Our target was a Bacteroidota protein annotated as Bacteriocin-protection, YdeI or OmpD-Associated, possibly a single domain of it. Its site spanned strands and loops bearing aromatic side chains, along with neighbouring helices rich in lysine and arginine. The binder was a 78-residue miniprotein, two helices joined by an acidic loop. All structures and binding outcomes here were computed by a model, not measured.

The target sequence was: MDTPIVNQPLLLKKMPMKGGWTYAEVPEIEGISRAHFGWLRVKGTIDHIEISDHSLAPMKGGGLFLPVKAELRKKLKKQAGDYVHVILYQDHSTFIVPEELIDCLLLDERAHAAFNKLSKSDQRMHVKWIYSAKREETKAARIEGLMGKLLSGGGSLR

The starting binder was: DAEEILEALEDIYYYLARMLMMNQDMIDDLIDDEDDDDEEAEEEEERLMRKSSMLEALMDRVSRAYERELARFKREQQ

The two are predicted to dock like this:
């Protein structure tokens, strides 16, 4: 019973600024409850290529920006000026801290408490940093670094 | 006037949102392309992550300011 909230061709555009990214403008979606500045998390396909864990940014006029990242552009073999067929659904999944990190944090309750006091955004960024490591020893070092920051009263990225 | 303040806050929010999206795309590109041993890439990733967190904090402040100003404007219209 999943009905897409977007199912149409959209034009790829590029922001006219240094380091500008490729995006599509998604028209305002009827029937979706959003805060005035609400971001919308989505999943679906762009030209039959699956995407997940995507956020649509609010834009003036009620529409949303759909970023088309470099990795996705390579798979699409398309650029600004081309059309892509976009099928999107709301993504109601929640951010989940990996169990491995939770287990490490629980080795010291002060660190665990400090991590939980961080904003969800800071938590997400620390997790992204740690798990972007390609080798286990690097991941372990990043976890250890976070533990140290938390115990010294740090960890906030703000 | 109140309408000008609200519009300015919206413009600031949307500008920050675009910067955040660009910054996140840069982080994703570095993560996809870099080895763990590249200390310069790791430093850049950390810098960009701090920038993303700062942008989100600023956007939150602007959004809250917008909500406060809107509530004040609505009270004055009664």
């Amino acid at each position: 019973m999943d009905t897409p909230i977007v199912n149409q061709p959209l034009l790829l555009k590029k922001m006219p600024m240094k380091g500008g990214w490729t995006y599509a403008e998604v028209p305002e979606i009827e029937g979706i409850s959003r805060a005035h500045f609400g971001w919308l998390r989505v999943k679906g396909t762009i030209d039959h290529i699956e995407i997940s864990d995507h956020s649509l940014a609010p834009m003036k006029g009620g529409g949303l920006f759909l970023p088309v990242k470099a990795e996705l552009r390579k798979k699409l073999k398309k650029q600004a000026g081309d059309y892509v067929h976009v099928i999107l659904y709301q993504d109601h999944s929640t951010f989940i801290v990996p169990e491995e990190l939770i287990d490490c944090l629980l080795l010291d309750e002060r660190a665990h408490a400090a991590f939980n006091k961080l904003s969800k955004s800071d938590q997400r960024m620390h997790v992204k940093w740690i798990y972007s490591a390609k080798r286990e020893e690097t991941k372990a070092a990043r976890i250890e670094g976070l533990m140290g920051k938390l115990l010294s009263g740090g960890g906030s990225l703000r | 006037d109140a309408e000008e303040i609200l519009e300015a806050l919206e413009d600031i929010y949307y500008y920050l949102a675009r910067m955040l999206m660009m910054n996140q795309d840069m982080i994703d590109d570095l993560i996809d392309d870099e080895d763990d041993d590249d200390e310069e890439a790791e430093e850049e990733e950390e810098r960009l992550m701090r920038k993303s967190s700062m942008l989100e904090a600023l956007m939150d402040r602007v959004s809250r300011a917008y909500e406060r100003e809107l509530a004040r404007f609505k009270r004055e219209q009664q």

We began with A17Q, in the binder's first helix, and it was predicted to bind more tightly than the starting design. Alanine had touched only the target's W39. Glutamine kept that contact, reached target F65 and hydrogen-bonded to the backbone of target P58. Its added length and polar tip probably outweighed the losses nearby, including a salt bridge from binder E7 to target K60. This mutant became the incumbent, the best design so far and the base for further mutations.

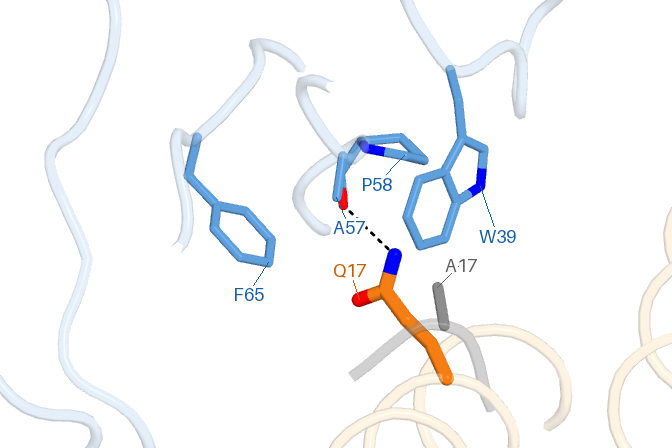
A17Q is shown with the old side chain in gray, the new one in orange, and target W39, A57, P58 and F65 in blue. Throughout, dashed lines are the polar contacts of just the one model drawn; some don't hold up in repeat predictions, and the text doesn't count them.

E34R, in the binder's loop, left predicted binding about the same. The hydrogen bond to target K134 came from this residue's backbone, so it survived the charge reversal. Arginine sat near the target's positive R142 at no evident net cost, and the incumbent stayed.

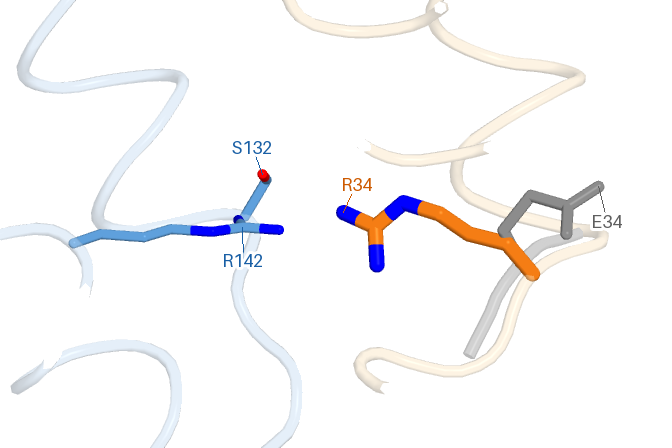
E34R is shown beside target S132 and R142.

Further along the loop, D37N also made no real difference to predicted binding. Aspartate had formed a salt bridge with target R135, which the neutral asparagine only grazed. That charge pair seemed dispensable, but the mutation was not kept.

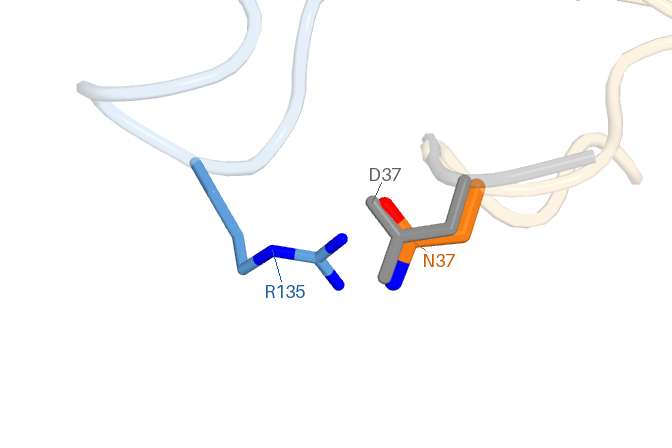
D37N is shown with target R135.

Y66Q+E67A, in the second helix, was a far poorer predicted binder. The tyrosine had lain against target H36 and F37 and hydrogen-bonded to the histidine, while the glutamate had no consistent partner. The model could not place this mutant reliably, so the lost ring was only a plausible suspect.

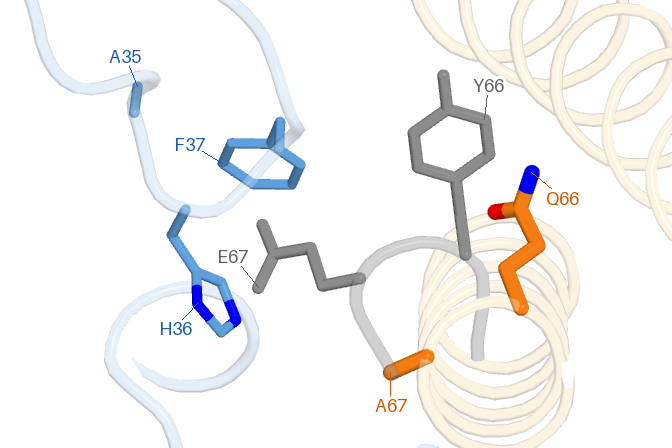
Y66Q+E67A is shown near target A35, H36 and F37.

Y13R+M59F, with a mutation in each helix, was much less likely to bind, by the model. Binder Y13 had rested on target F37 and hydrogen-bonded to its backbone and to target W39, which the binder's M59 merely brushed. Again no dependable bound arrangement emerged. The tyrosine had more to lose, but the two effects could not be separated.

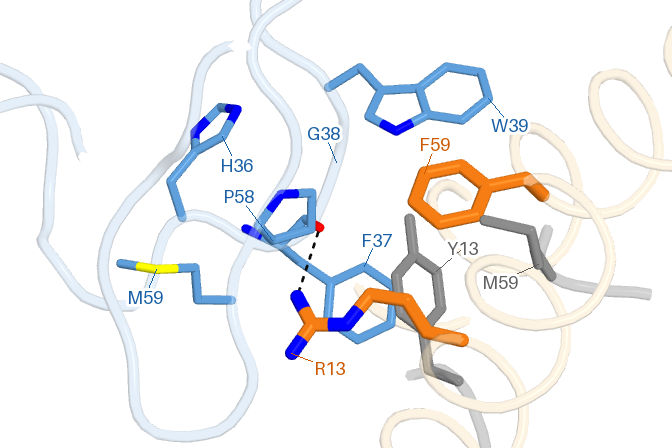
Y13R+M59F is shown among target residues including F37, W39 and P58.

M21Q, in the first helix, was predicted to impair binding severely. Methionine had nestled among the target's W21, F65 and P67, and glutamine retained only the tryptophan. The two side chains are similar in length, which suggested that a polar amide was a poor match for this greasy patch.

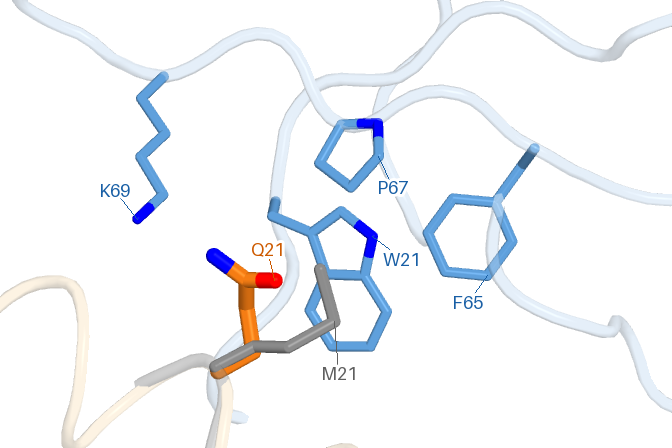
M21Q is shown with target W21, F65, P67 and K69.

E10N+D32Y, toward opposite ends of the first helix, was expected to be a stronger binder. Asparagine preserved the glutamate's hydrogen bond to target H36 and its contact with target F37. Binder D32 had sat near the target's negative E71, whereas tyrosine leaned against target K74. Binder Q24 and D25 also gained hydrogen bonds to the target's K69 and A70 backbone, respectively, although binder D28 lost its salt bridge to that lysine. Relief of charge repulsion was a reasonable explanation, but neither mutation was tested alone. Both joined A17Q in the new incumbent.

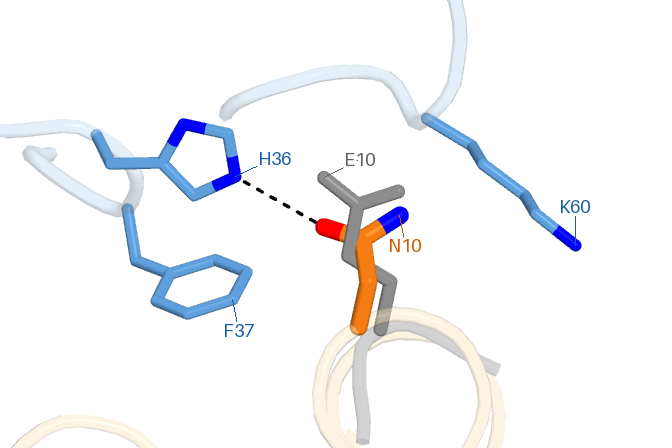
E10N is shown with target H36, F37 and K60.

Against that incumbent, M21F+S63D was predicted to bind more weakly. Phenylalanine kept the methionine's hydrophobic partners and added target A57, while aspartate, in the second helix, met target F37 more fully than serine had. Elsewhere, binder D25 lost its hydrogen bond to target A70, and binder E34 its salt bridge to target R142. This pair alone could not tell us which mutation was responsible.

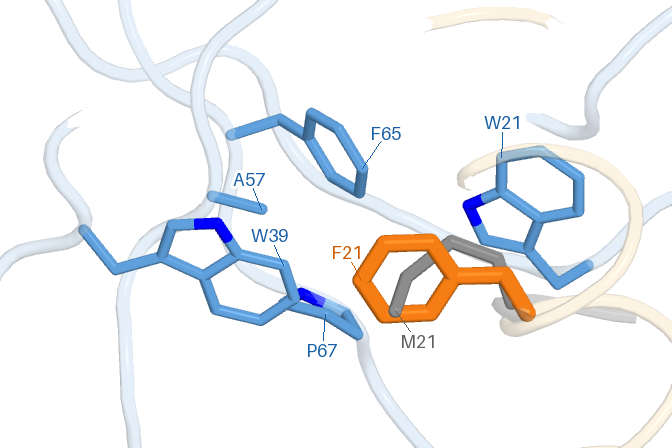
M21F is shown amid target W21, W39, A57, F65 and P67.

Y66V was a poorer predicted binder. Tyrosine had covered both H36 and F37 of the target, and valine reached only F37. A short, branched side chain apparently could not replace the broad ring, which supported our earlier suspicion about this position.

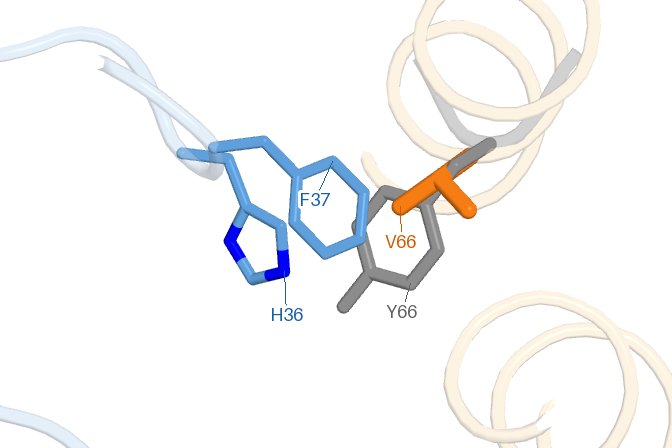
Y66V is shown next to target H36 and F37.

Q24N+M54R was expected to bind about as well as the incumbent and was not carried forward. Shortening binder Q24 removed its hydrogen bond to target K69, leaving a glancing contact with target M125. In the second helix, arginine reached target R158, where methionine had had no regular partner. The loss and gain may have cancelled, or both may have been minor.

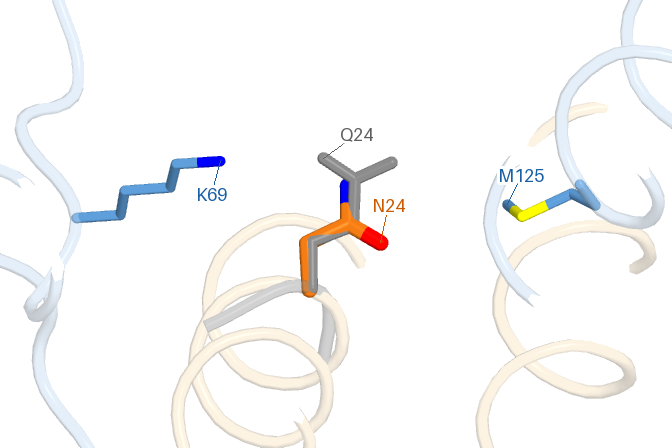
Q24N is shown with target K69 and M125.

S63D alone left predicted binding essentially unchanged. Aspartate again sat more firmly against target F37 than serine had, and binder D25 again lost its hydrogen bond to target A70. The incumbent stayed, and the result pointed toward M21F as the burden in the earlier pair.

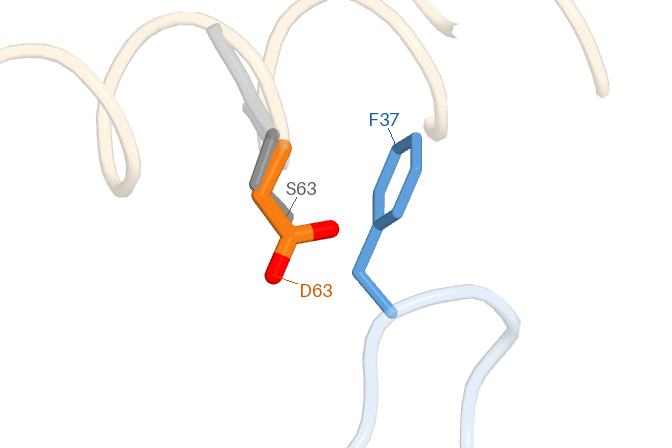
S63D is shown beside target F37.

I31V, near the end of the first helix, was predicted to impair binding. Isoleucine had fitted against target K128 and S132, while valine, a carbon smaller, only skimmed target S132 and K134. The position seemed to need enough hydrophobic bulk to reach the target's helix.

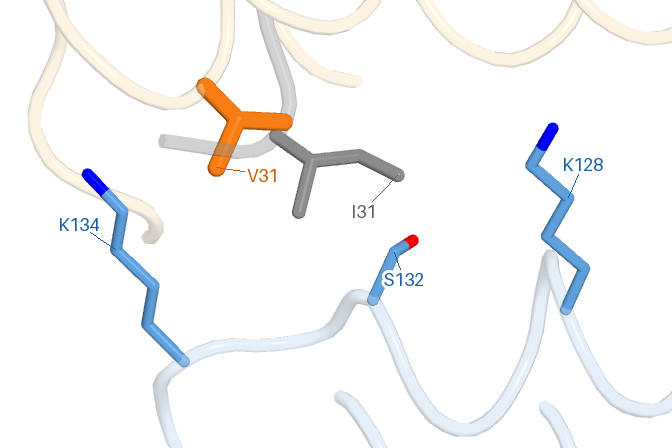
I31V is shown with target K128, S132 and K134.

M21F by itself was expected to be a weaker binder. Like methionine, the ring touched target W21, W39, F65 and P67, and it added target A57, yet binder Q24 and D25 lost their hydrogen bonds. Perhaps the rigid ring nudged the helix where a flexible methionine could adapt. Touching more of the target did not guarantee a better fit.

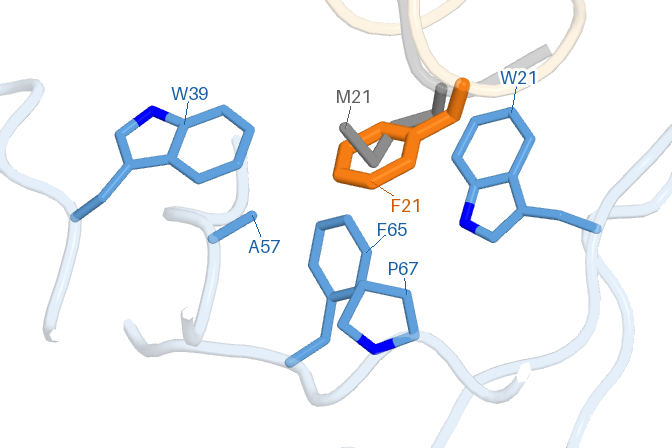
The single mutation M21F is shown with target W21, W39, A57, F65 and P67.

R18I+R50Q, which replaced an arginine in each helix, was predicted to bind far more weakly. Binder position 18 still touched target M17 and W21, and position 50 still touched target L157, so the direct contacts did not explain the drop. Elsewhere, binder Q17 traded target F65 for W39, and binder Q24 and D25 lost hydrogen bonds.

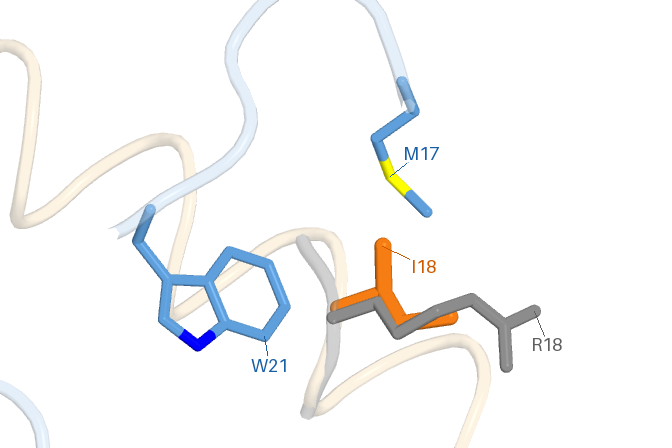
R18I is shown against target M17 and W21.

By the model, R18G+S63D was far less likely to bind. Arginine had stretched along target M17 and W21, whereas glycine scarcely reached the tryptophan; the aspartate met target F37 as before. Since S63D alone had been neutral, R18G was the probable cause. Glycine removes contact surface and also tends to destabilize a helix.

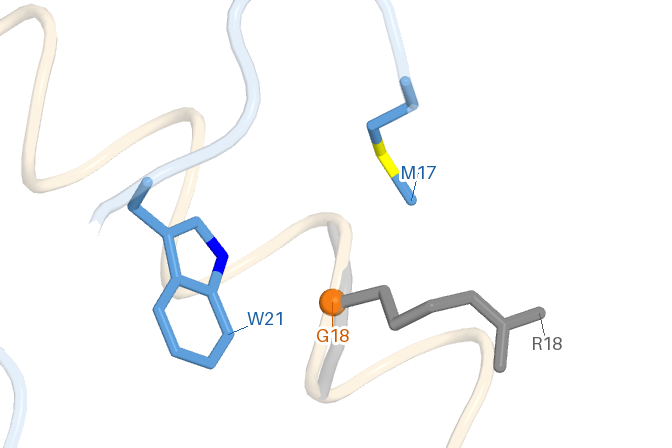
R18G is shown with target M17 and W21.

I31L+M54L was about as good a predicted binder as the incumbent, which it did not replace. Leucine at binder position 31 kept the isoleucine's contacts with target K128 and S132, and its backbone hydrogen-bonded to target K134. Position 54 had no lasting contact before or after. Set beside I31V, this suggested that size mattered more than branching at position 31.

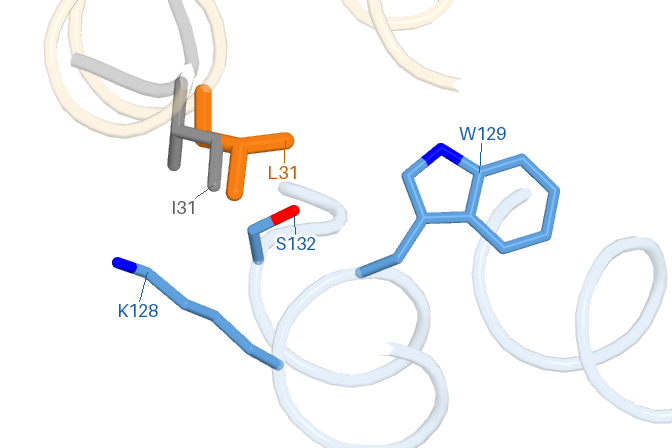
I31L is shown near target K128, W129 and S132.

D11F+Y13F, both in the first helix, was expected to be a much weaker binder. Binder position 11 gave up its salt bridge to target K60 for a faint contact. Position 13 kept its ring on target F37 but, lacking the hydroxyl, lost its hydrogen bond to target W39. Either polar interaction, or both, could have accounted for the decline.

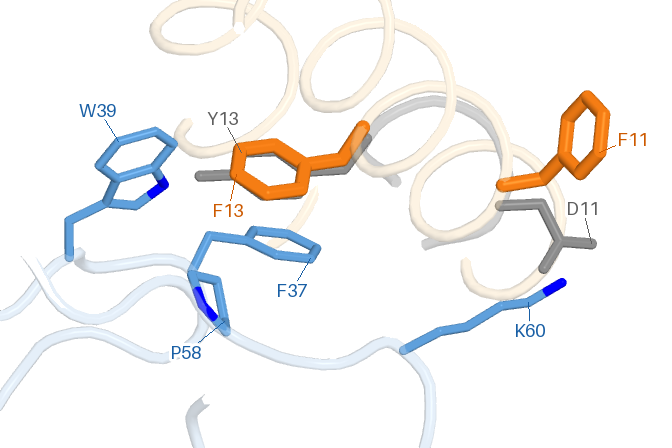
D11F+Y13F is shown with target F37, W39, P58 and K60.

E42A, in the second helix, had no appreciable effect on predicted binding and was not kept. Glutamate's salt bridge to target R142 disappeared, as did the one from binder E34, and alanine made only marginal contact with target W129 and R142. Pairing with that arginine appeared to contribute little.

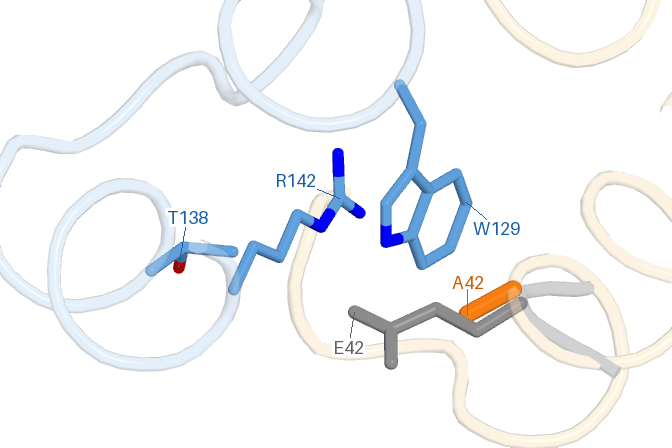
E42A is shown with target W129, T138 and R142.

The best design overall was therefore E10N+A17Q+D32Y. It was predicted to bind far more tightly than the starting design, and the model was confident in its interface.

Its sequence was: DAEEILEALNDIYYYLQRMLMMNQDMIDDLIYDEDDDDEEAEEEEERLMRKSSMLEALMDRVSRAYERELARFKREQQ

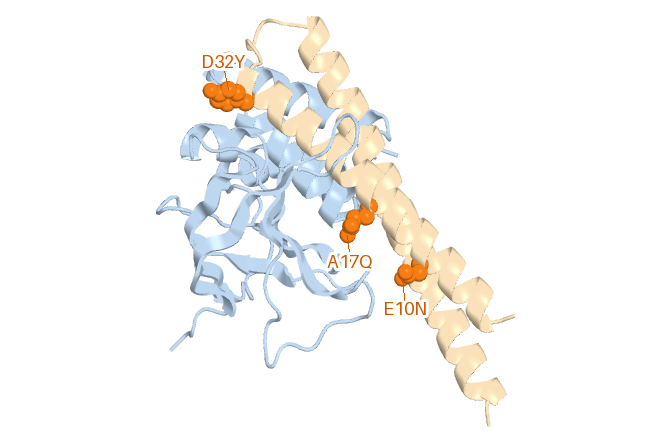
The final complex is shown with the target in pale blue, the binder in pale orange, and the side chains changed by E10N+A17Q+D32Y as orange spheres.

So what did this target want from a binder? The predictions favored a first helix fitted closely to the target's aromatic surface. That meant a flexible, hydrophobic methionine at binder position 21, and a glutamine at 17 able to reach target F65 and the backbone of target P58. They favored isoleucine or leucine at 31 and, on the second helix, tyrosine at 66 across target H36 and F37. Paired mutations also supported keeping binder R18 along target M17 and W21 and, less certainly, binder D11, Y13 and R50. Asparagine at 10 and tyrosine at 32 were favored together, possibly because the tyrosine removed an acid from beside target E71.

The predictions were largely indifferent to the substitutions tried at binder positions 24, 34, 37, 42, 54 and 63, even where salt bridges were lost. They argued against an amide or a rigid ring at 21, smaller side chains at 31 or 66, glycine at 18, and replacing the polar groups at 11 and 13 together with plain aromatic rings.